# Tuning a nanobody against an ACT domain-containing protein

The target is an ACT domain-containing protein from Armatimonadota, possibly a single domain of it: MTEITLPRRVVLLETDERAGLVAELTVVCAAEGISLEITTGSGHVLLTFAADDRTVERLRPGLESVPGVGRVRFYQVLPRRAPSVTPPF

The starting nanobody, numbered sequentially along its chain: QVQLQESGGGLVQAGGSLRLSCAASGREGMIIAMAWFRQTPGKEREFVAAISITGDFRLYADSVKGRLTISRGNAKNTVSLQMNVLKPDDTAVYYCAAYFIVSYQVLMYWGQGTQVTVSS

In silico complex, binder last:
């Protein structure tokens, strides 16, 4: 009756600018089976995806291990305005 | 628009080997990674292995480390999965996936799957 909705996560990675970085980050995320969006900028990469806390905890060391990745910050996107409480079951 | 064609599946005895291949065509954007997943009936699709397009970065599920090897194929946009010391538990439909970057999105495409059956 109630469908489980995974929280949206935003991950900001401080990075070197090098060829292959985005592909390597994609490989790490593929291992967790997540669909992701990537935005790149000077010295950083922004990842956006839906995942539970366990998936985030598995991703953290994988992302941090990619060569050229420095500081990694995880954020959870909160709804702008939450609807009323879902009925119990 | 993007099509993935898997090959190399079949029936093999336990302890045997198979080599799966997958080719991606219909190029929109740039392929940045390719992967293999597998699925048994009644279970969710399980990650097996992934490789960056340069071939320099590979990742494996713990259940297949040391037995399965992902590599770039000889042809452009091709990936292979060498499967050694196969076990009945490796029986599944194996799906190829390809990851493309278009603008600021990574798009994932799936193949139709190829059956691997390992008999005891």
């Amino acid at each position: 009756m109630t469908e489980i909705t995974l929280p949206r996560r935003v991950v900001l990675l401080e990075t070197d600018e090098r060829a292959g970085l985005v592909a390597e980050l994609t490989v790490v995320c593929a291992a967790e089976g997540i669909s992701l969006e990537i935005t790149t900028g000077s010295g950083h990469v922004l990842l956006t995806f839906a995942a539970d806390d366990r998936t985030v905890e598995r991703l953290r060391p994988g992302l941090e291990s990619v060569p050229g990745v420095g500081r990694v910050r995880f954020y959870q996107v909160l709804p702008r305005r939450a609807p009323s409480v879902t009925p119990p079951f | 628009q993007v099509q993935l064609q898997e090959s190399g599946g079949g029936l093999v005895q336990a302890g045997g080997s198979l080599r799966l291949s997958c080719a991606a065509s219909g190029r929109e954007g740039m392929i940045i990674a390719m992967a293999w997943f597998r699925q048994t009936p009644g279970k969710e699709r399980e990650f097996v292995a992934a490789i960056s397009i340069t071939g320099d970065f590979r990742l494996y599920a713990d259940s297949v480390k040391g037995r399965l090897t992902i590599s770039r194929g000889n042809a452009k946009n091709t990936v292979s999965l060498q499967m050694n010391v196969l076990k009945p538990d490796d029986t599944a439909v194996y799906y190829c996936a390809a990851y493309f970057i278009v603008s600021y999105q990574v798009l994932m495409y799936w193949g139709q799957g190829t059956q691997v059956t390992v008999s005891s």

Every structure here, like every gain, loss or neutral effect, is a computational estimate rather than a measurement.

## 1. Tyr99 to Met and Tyr104 to Asn

This CDR3 double mutant is predicted to bind more strongly than the starting nanobody and becomes the parent sequence. Met99 keeps tyrosine's contact with target Thr26 but not with Ala30. Asn104 preserves the hydrogen bond to target Ile38, which joins two backbones and needs no particular side chain. Nearby packing shifts too, and neither mutation can be credited alone.

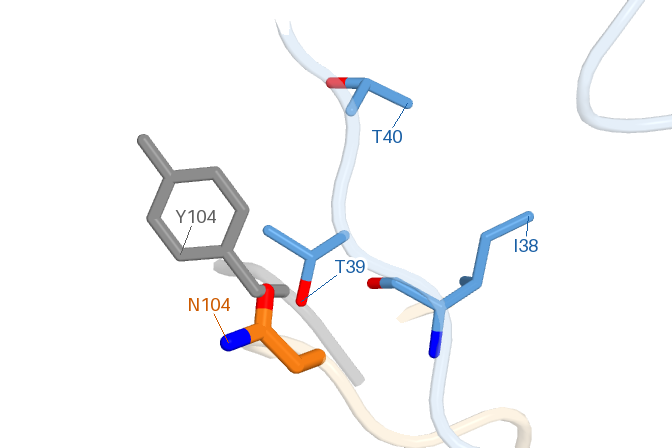
Tyr104 to Asn near target Ile38, Thr39 and Thr40, with the old side chain gray, the new one orange and target residues blue. These views use one predicted model apiece and draw its polar contacts as dashes; the text follows the consensus of the predictions, so the two can differ.

## 2. Ser52 to Gly

The predicted affinity falls, so the parent sequence stays. Ser52, in CDR2, only grazes target Ala23, and the glycine variant yields no reliable bound structure. Added flexibility may unsettle the loop.

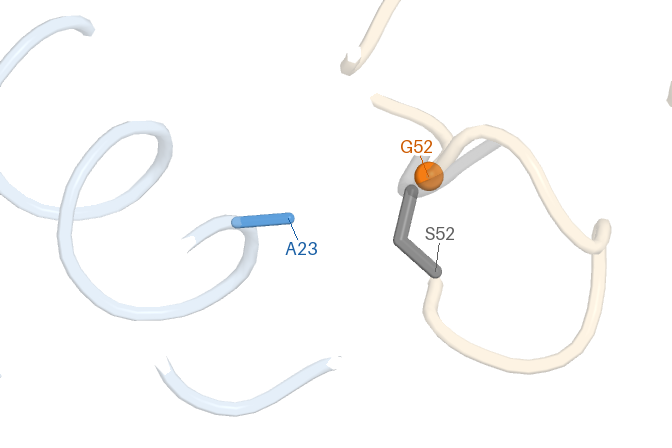
Ser52 to Gly beside target Ala23.

## 3. Ile32 to Leu and Arg58 to Thr

These mutations appear to raise modelled affinity, and both are kept. In CDR1, Leu32 holds on to target Thr26 but releases Ala23, while CDR2 position 58 makes no lasting contact as either residue. Binder Ala33, Val106 and Met108 gain packing as Ala50 and Ile101 lose it, suggesting a resettled interface.

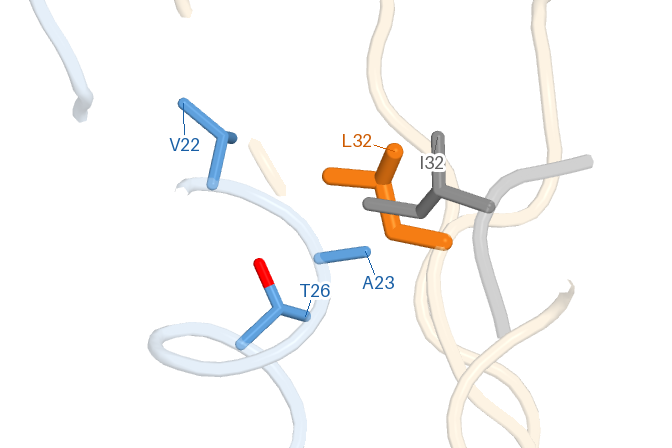
Ile32 to Leu near target Val22, Ala23 and Thr26.

## 4. Ile51 to Leu and Phe57 to Ile

The calculation suggests poorer binding for this CDR2 pair, which is dropped. Position 51 merely brushes target Val27 either way. Ile57 keeps the contacts with target Glu24 and Val27 and adds Ala23, but binder Ala33 loses Val27. A flat ring may cover this helix better than a branched chain, though the mutations are not separated.

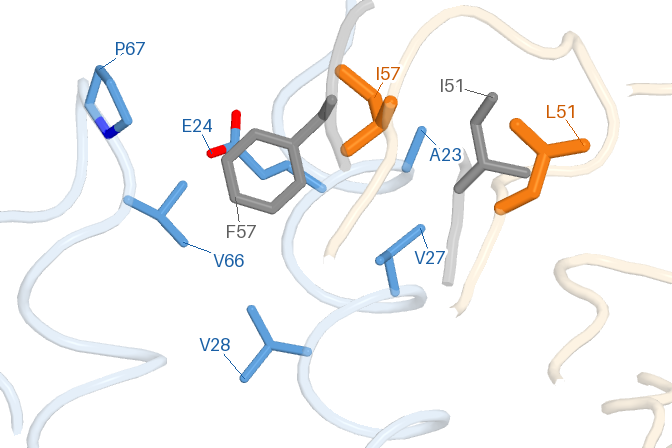
Phe57 to Ile and Ile51 to Leu near target Ala23, Glu24 and Val27.

## 5. Ser52 to Tyr

This candidate is predicted to bind far more weakly than the parent sequence and is discarded. Serine lightly touches target Ala23 and Val27, whereas tyrosine packs against Ala23 alone. The ring may be too bulky so close to the helix.

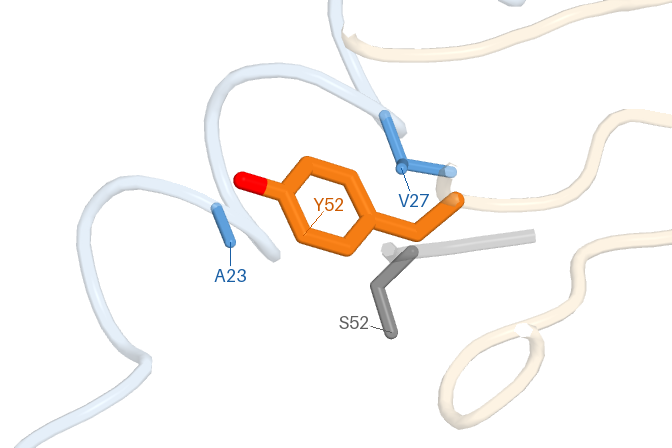
Ser52 to Tyr near target Ala23 and Val27.

## 6. Asn104 to Asp

Computed affinity declines, and Asn104 stays. The backbone hydrogen bond to target Ile38 survives, but aspartate puts a negative charge near target Glu37. Since the two side chains are almost the same shape, repulsion is the likely cause.

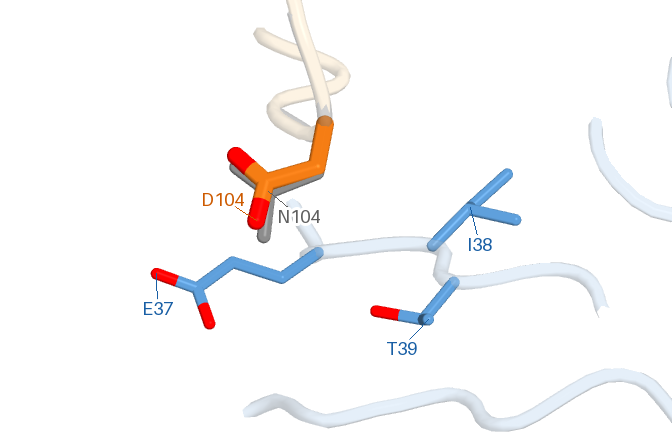
Asn104 to Asp near target Glu37, Ile38 and Thr39.

## 7. Phe57 to Tyr

This mutation seems to leave predicted affinity higher, and it joins the parent sequence. Both rings lie against target Glu24 and Val27. The added hydroxyl may suit a partly polar setting, but no new contact explains the gain.

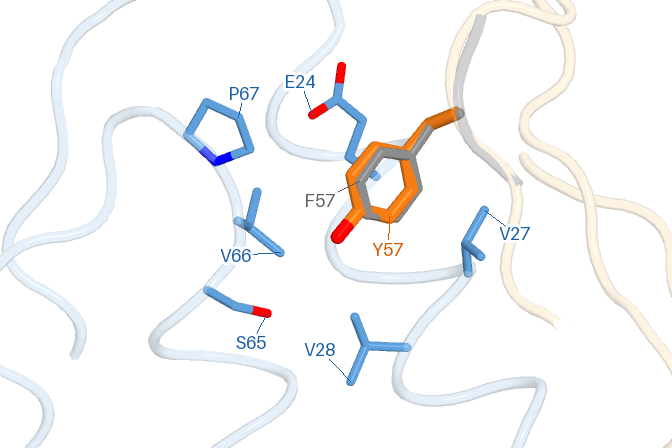
Phe57 to Tyr near target Glu24, Val27, Val66 and Pro67.

## 8. Gln105 to Ile and Leu107 to Phe

Modelling points to much poorer binding, so neither CDR3 mutation is kept. Gln105 packs against target Glu37 and hydrogen-bonds to it, while Ile105 only skims Leu36 and Glu37. Binder Asn104 takes over both interactions with Glu37, and position 107 stays at the fringe of target Ser35. The contacts do not show which mutation is responsible.

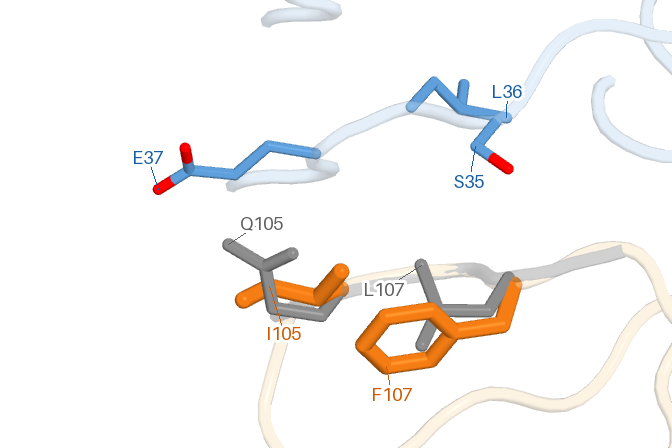
Gln105 to Ile and Leu107 to Phe beside target Ser35, Leu36 and Glu37.

## 9. Asp56 to Ser

This CDR2 candidate is expected to bind more tightly and becomes the parent sequence. Asp56 has no stable partner, but Ser56 hydrogen-bonds to target Glu24. Replacing a negative charge with a hydrogen-bond donor plausibly suits this acidic spot.

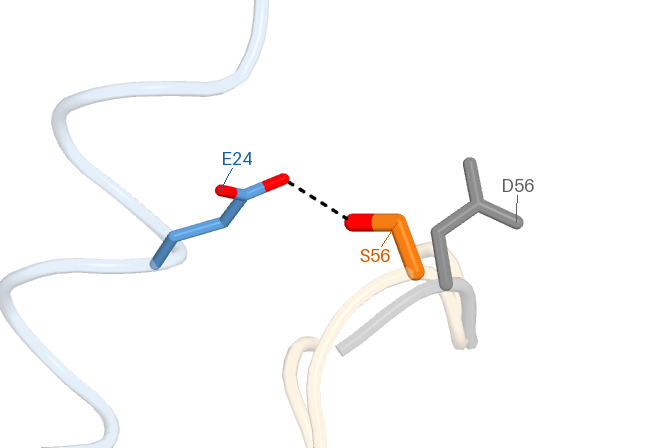
Asp56 to Ser beside target Glu24.

## 10. Ser52 to Pro

Predicted affinity drops sharply, and serine is retained. Proline adds target Val27 to the existing Ala23 contact, but binder Ala33 loses target Thr26, and binder Tyr57 loses the Val66 and Pro67 contacts it has in the parent sequence. Glycine, tyrosine and proline all fare worse, suggesting that this site needs a small side chain and a backbone neither loosened nor locked.

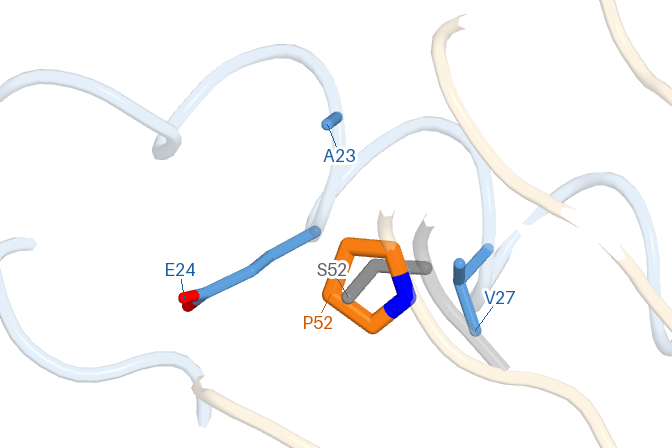
Ser52 to Pro near target Ala23, Glu24 and Val27.

## 11. Leu59 to Val and Asn104 to Lys

Together these appear to lower computed affinity, leaving the parent sequence unchanged. In CDR2, the shorter Val59 reaches target Val27 but no longer Val28, and framework Phe37 loses target Ala31. Lys104 keeps the backbone bond to target Ile38 without forming a salt bridge to Glu37. Lost packing could explain the result, though lysine may contribute.

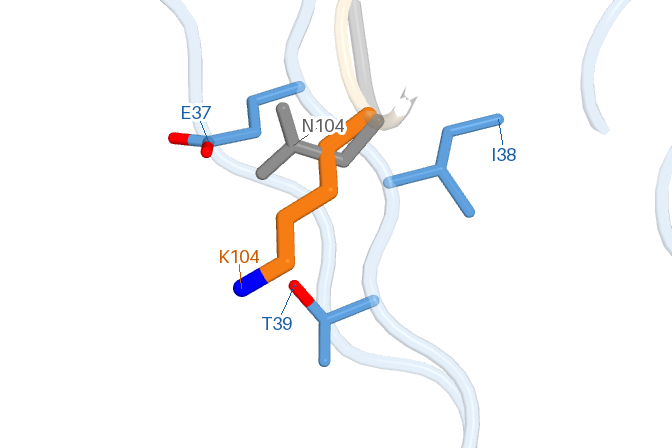
Asn104 to Lys near target Glu37, Ile38 and Thr39.

## 12. Ala33 to Ser

The prediction is for better binding, and this CDR1 mutation is carried forward. Alanine packs against target Thr26 and Val27. Serine keeps the Val27 contact and hydrogen-bonds to Thr26, apparently satisfying a polar group on the helix with little added bulk.

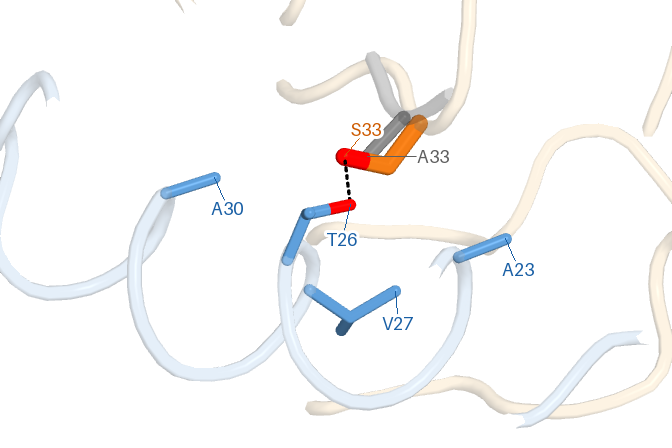
Ala33 to Ser near target Thr26 and Val27.

## 13. Gln105 to Ile

Predicted binding is on par with the parent sequence, which stays. Both residues pack against target Glu37, and glutamine has no hydrogen bond to lose here. This casts suspicion on Phe107 in candidate 8, although that parent sequence differed and did have the bond.

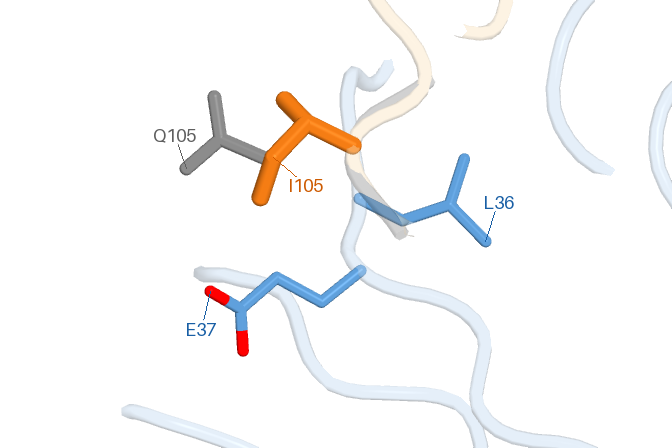
Gln105 to Ile beside target Leu36 and Glu37.

## 14. Ile101 to Leu and Gln105 to Ile

Computed affinity is essentially unaltered, and the pair is not adopted. CDR3 position 101 has no consistent target contact as either residue. Ile105 loosens to a light touch on target Leu36 and Glu37, suggesting that close packing there matters little.

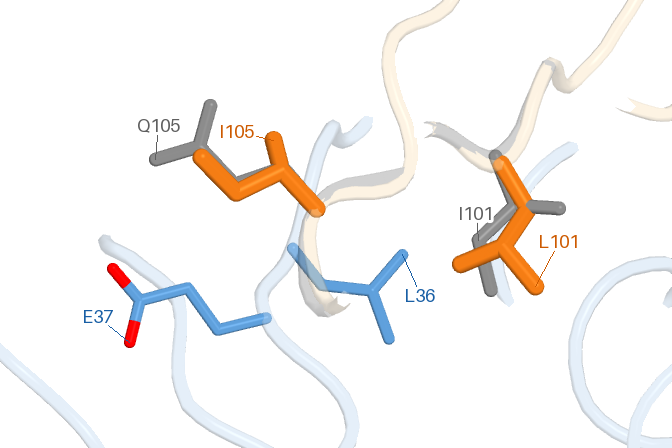
Gln105 to Ile and Ile101 to Leu, shown with target Leu36 and Glu37.

## 15. Tyr57 to Phe and Gln105 to Lys

These seem to leave modelled affinity about where it was, so the parent sequence stands. Phe57 keeps tyrosine's contacts with target Glu24, Val27, Val66 and Pro67. Lys105 only grazes target Leu36 and Glu37, with no salt bridge. The hydroxyl favored in candidate 7 may matter less here, or lysine may offset its loss.

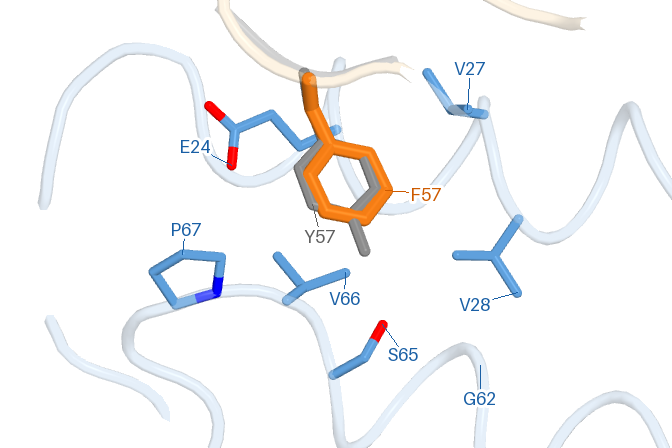
Tyr57 to Phe near target Glu24, Val27, Val66 and Pro67.

## 16. Leu32 to Phe and Asn104 to Ser

The estimate is for far poorer binding, and both mutations are rejected. Phe32 adds target Val22 to leucine's current contacts with Ala23 and Thr26, and Ser104 keeps the backbone bond to target Ile38. However, binder Met108 loses its backbone hydrogen bond to target Ser35. The larger ring may shift the nanobody, but Ser104 cannot be ruled out.

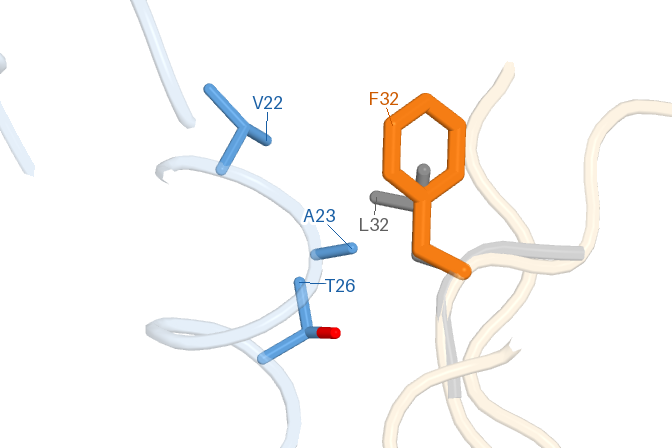
Leu32 to Phe near target Val22, Ala23 and Thr26.

## What this target wants from a binder

The best design is candidate 12, predicted to bind far better than the starting nanobody, with a confidently modelled interface: QVQLQESGGGLVQAGGSLRLSCAASGREGMILSMAWFRQTPGKEREFVAAISITGSYTLYADSVKGRLTISRGNAKNTVSLQMNVLKPDDTAVYYCAAMFIVSNQVLMYWGQGTQVTVSS

It carries Leu32, Ser33, Ser56, Tyr57, Thr58, Met99 and Asn104.

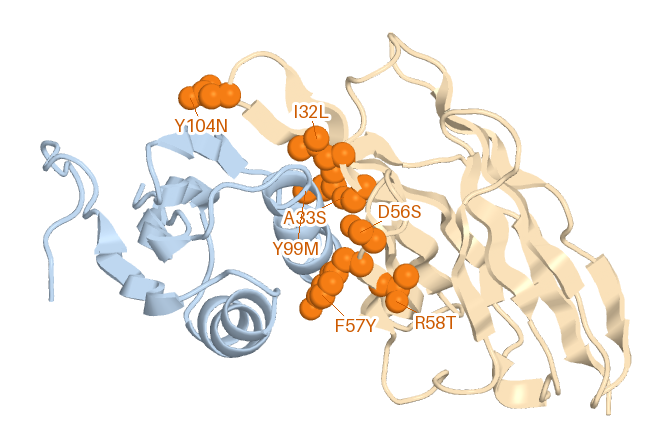
The final complex, with the target pale blue, the binder pale orange and side chains that differ from the start as orange spheres.

Along the target helix from Ala23 to Ala31, the predictions favor close nonpolar packing. Binder Leu32 and Met99 supply it around target Thr26, while framework Phe37 and Phe47 meet target Ala31. An aromatic ring at binder position 57 bridges the helix and the target's Val66–Pro67 loop. Small hydroxyl side chains suit the polar spots: binder Ser33 bonds to target Thr26, binder Ser56 bonds to target Glu24, and binder Ser52 fits against target Ala23 and Glu24.

At the target's strand and adjoining loop, backbone hydrogen bonds link binder Asn104 to Ile38, Val106 to Leu36 and Met108 to Ser35. Neutral asparagine is favored over aspartate at binder position 104, while 101 and 105 appear tolerant.

The predictions argue against negative charge near target Glu24 or Glu37, and against glycine, tyrosine or proline at binder position 52. Binder Phe32, Ile57, Val59 and Phe107 also warrant caution, though each is tested only alongside another mutation.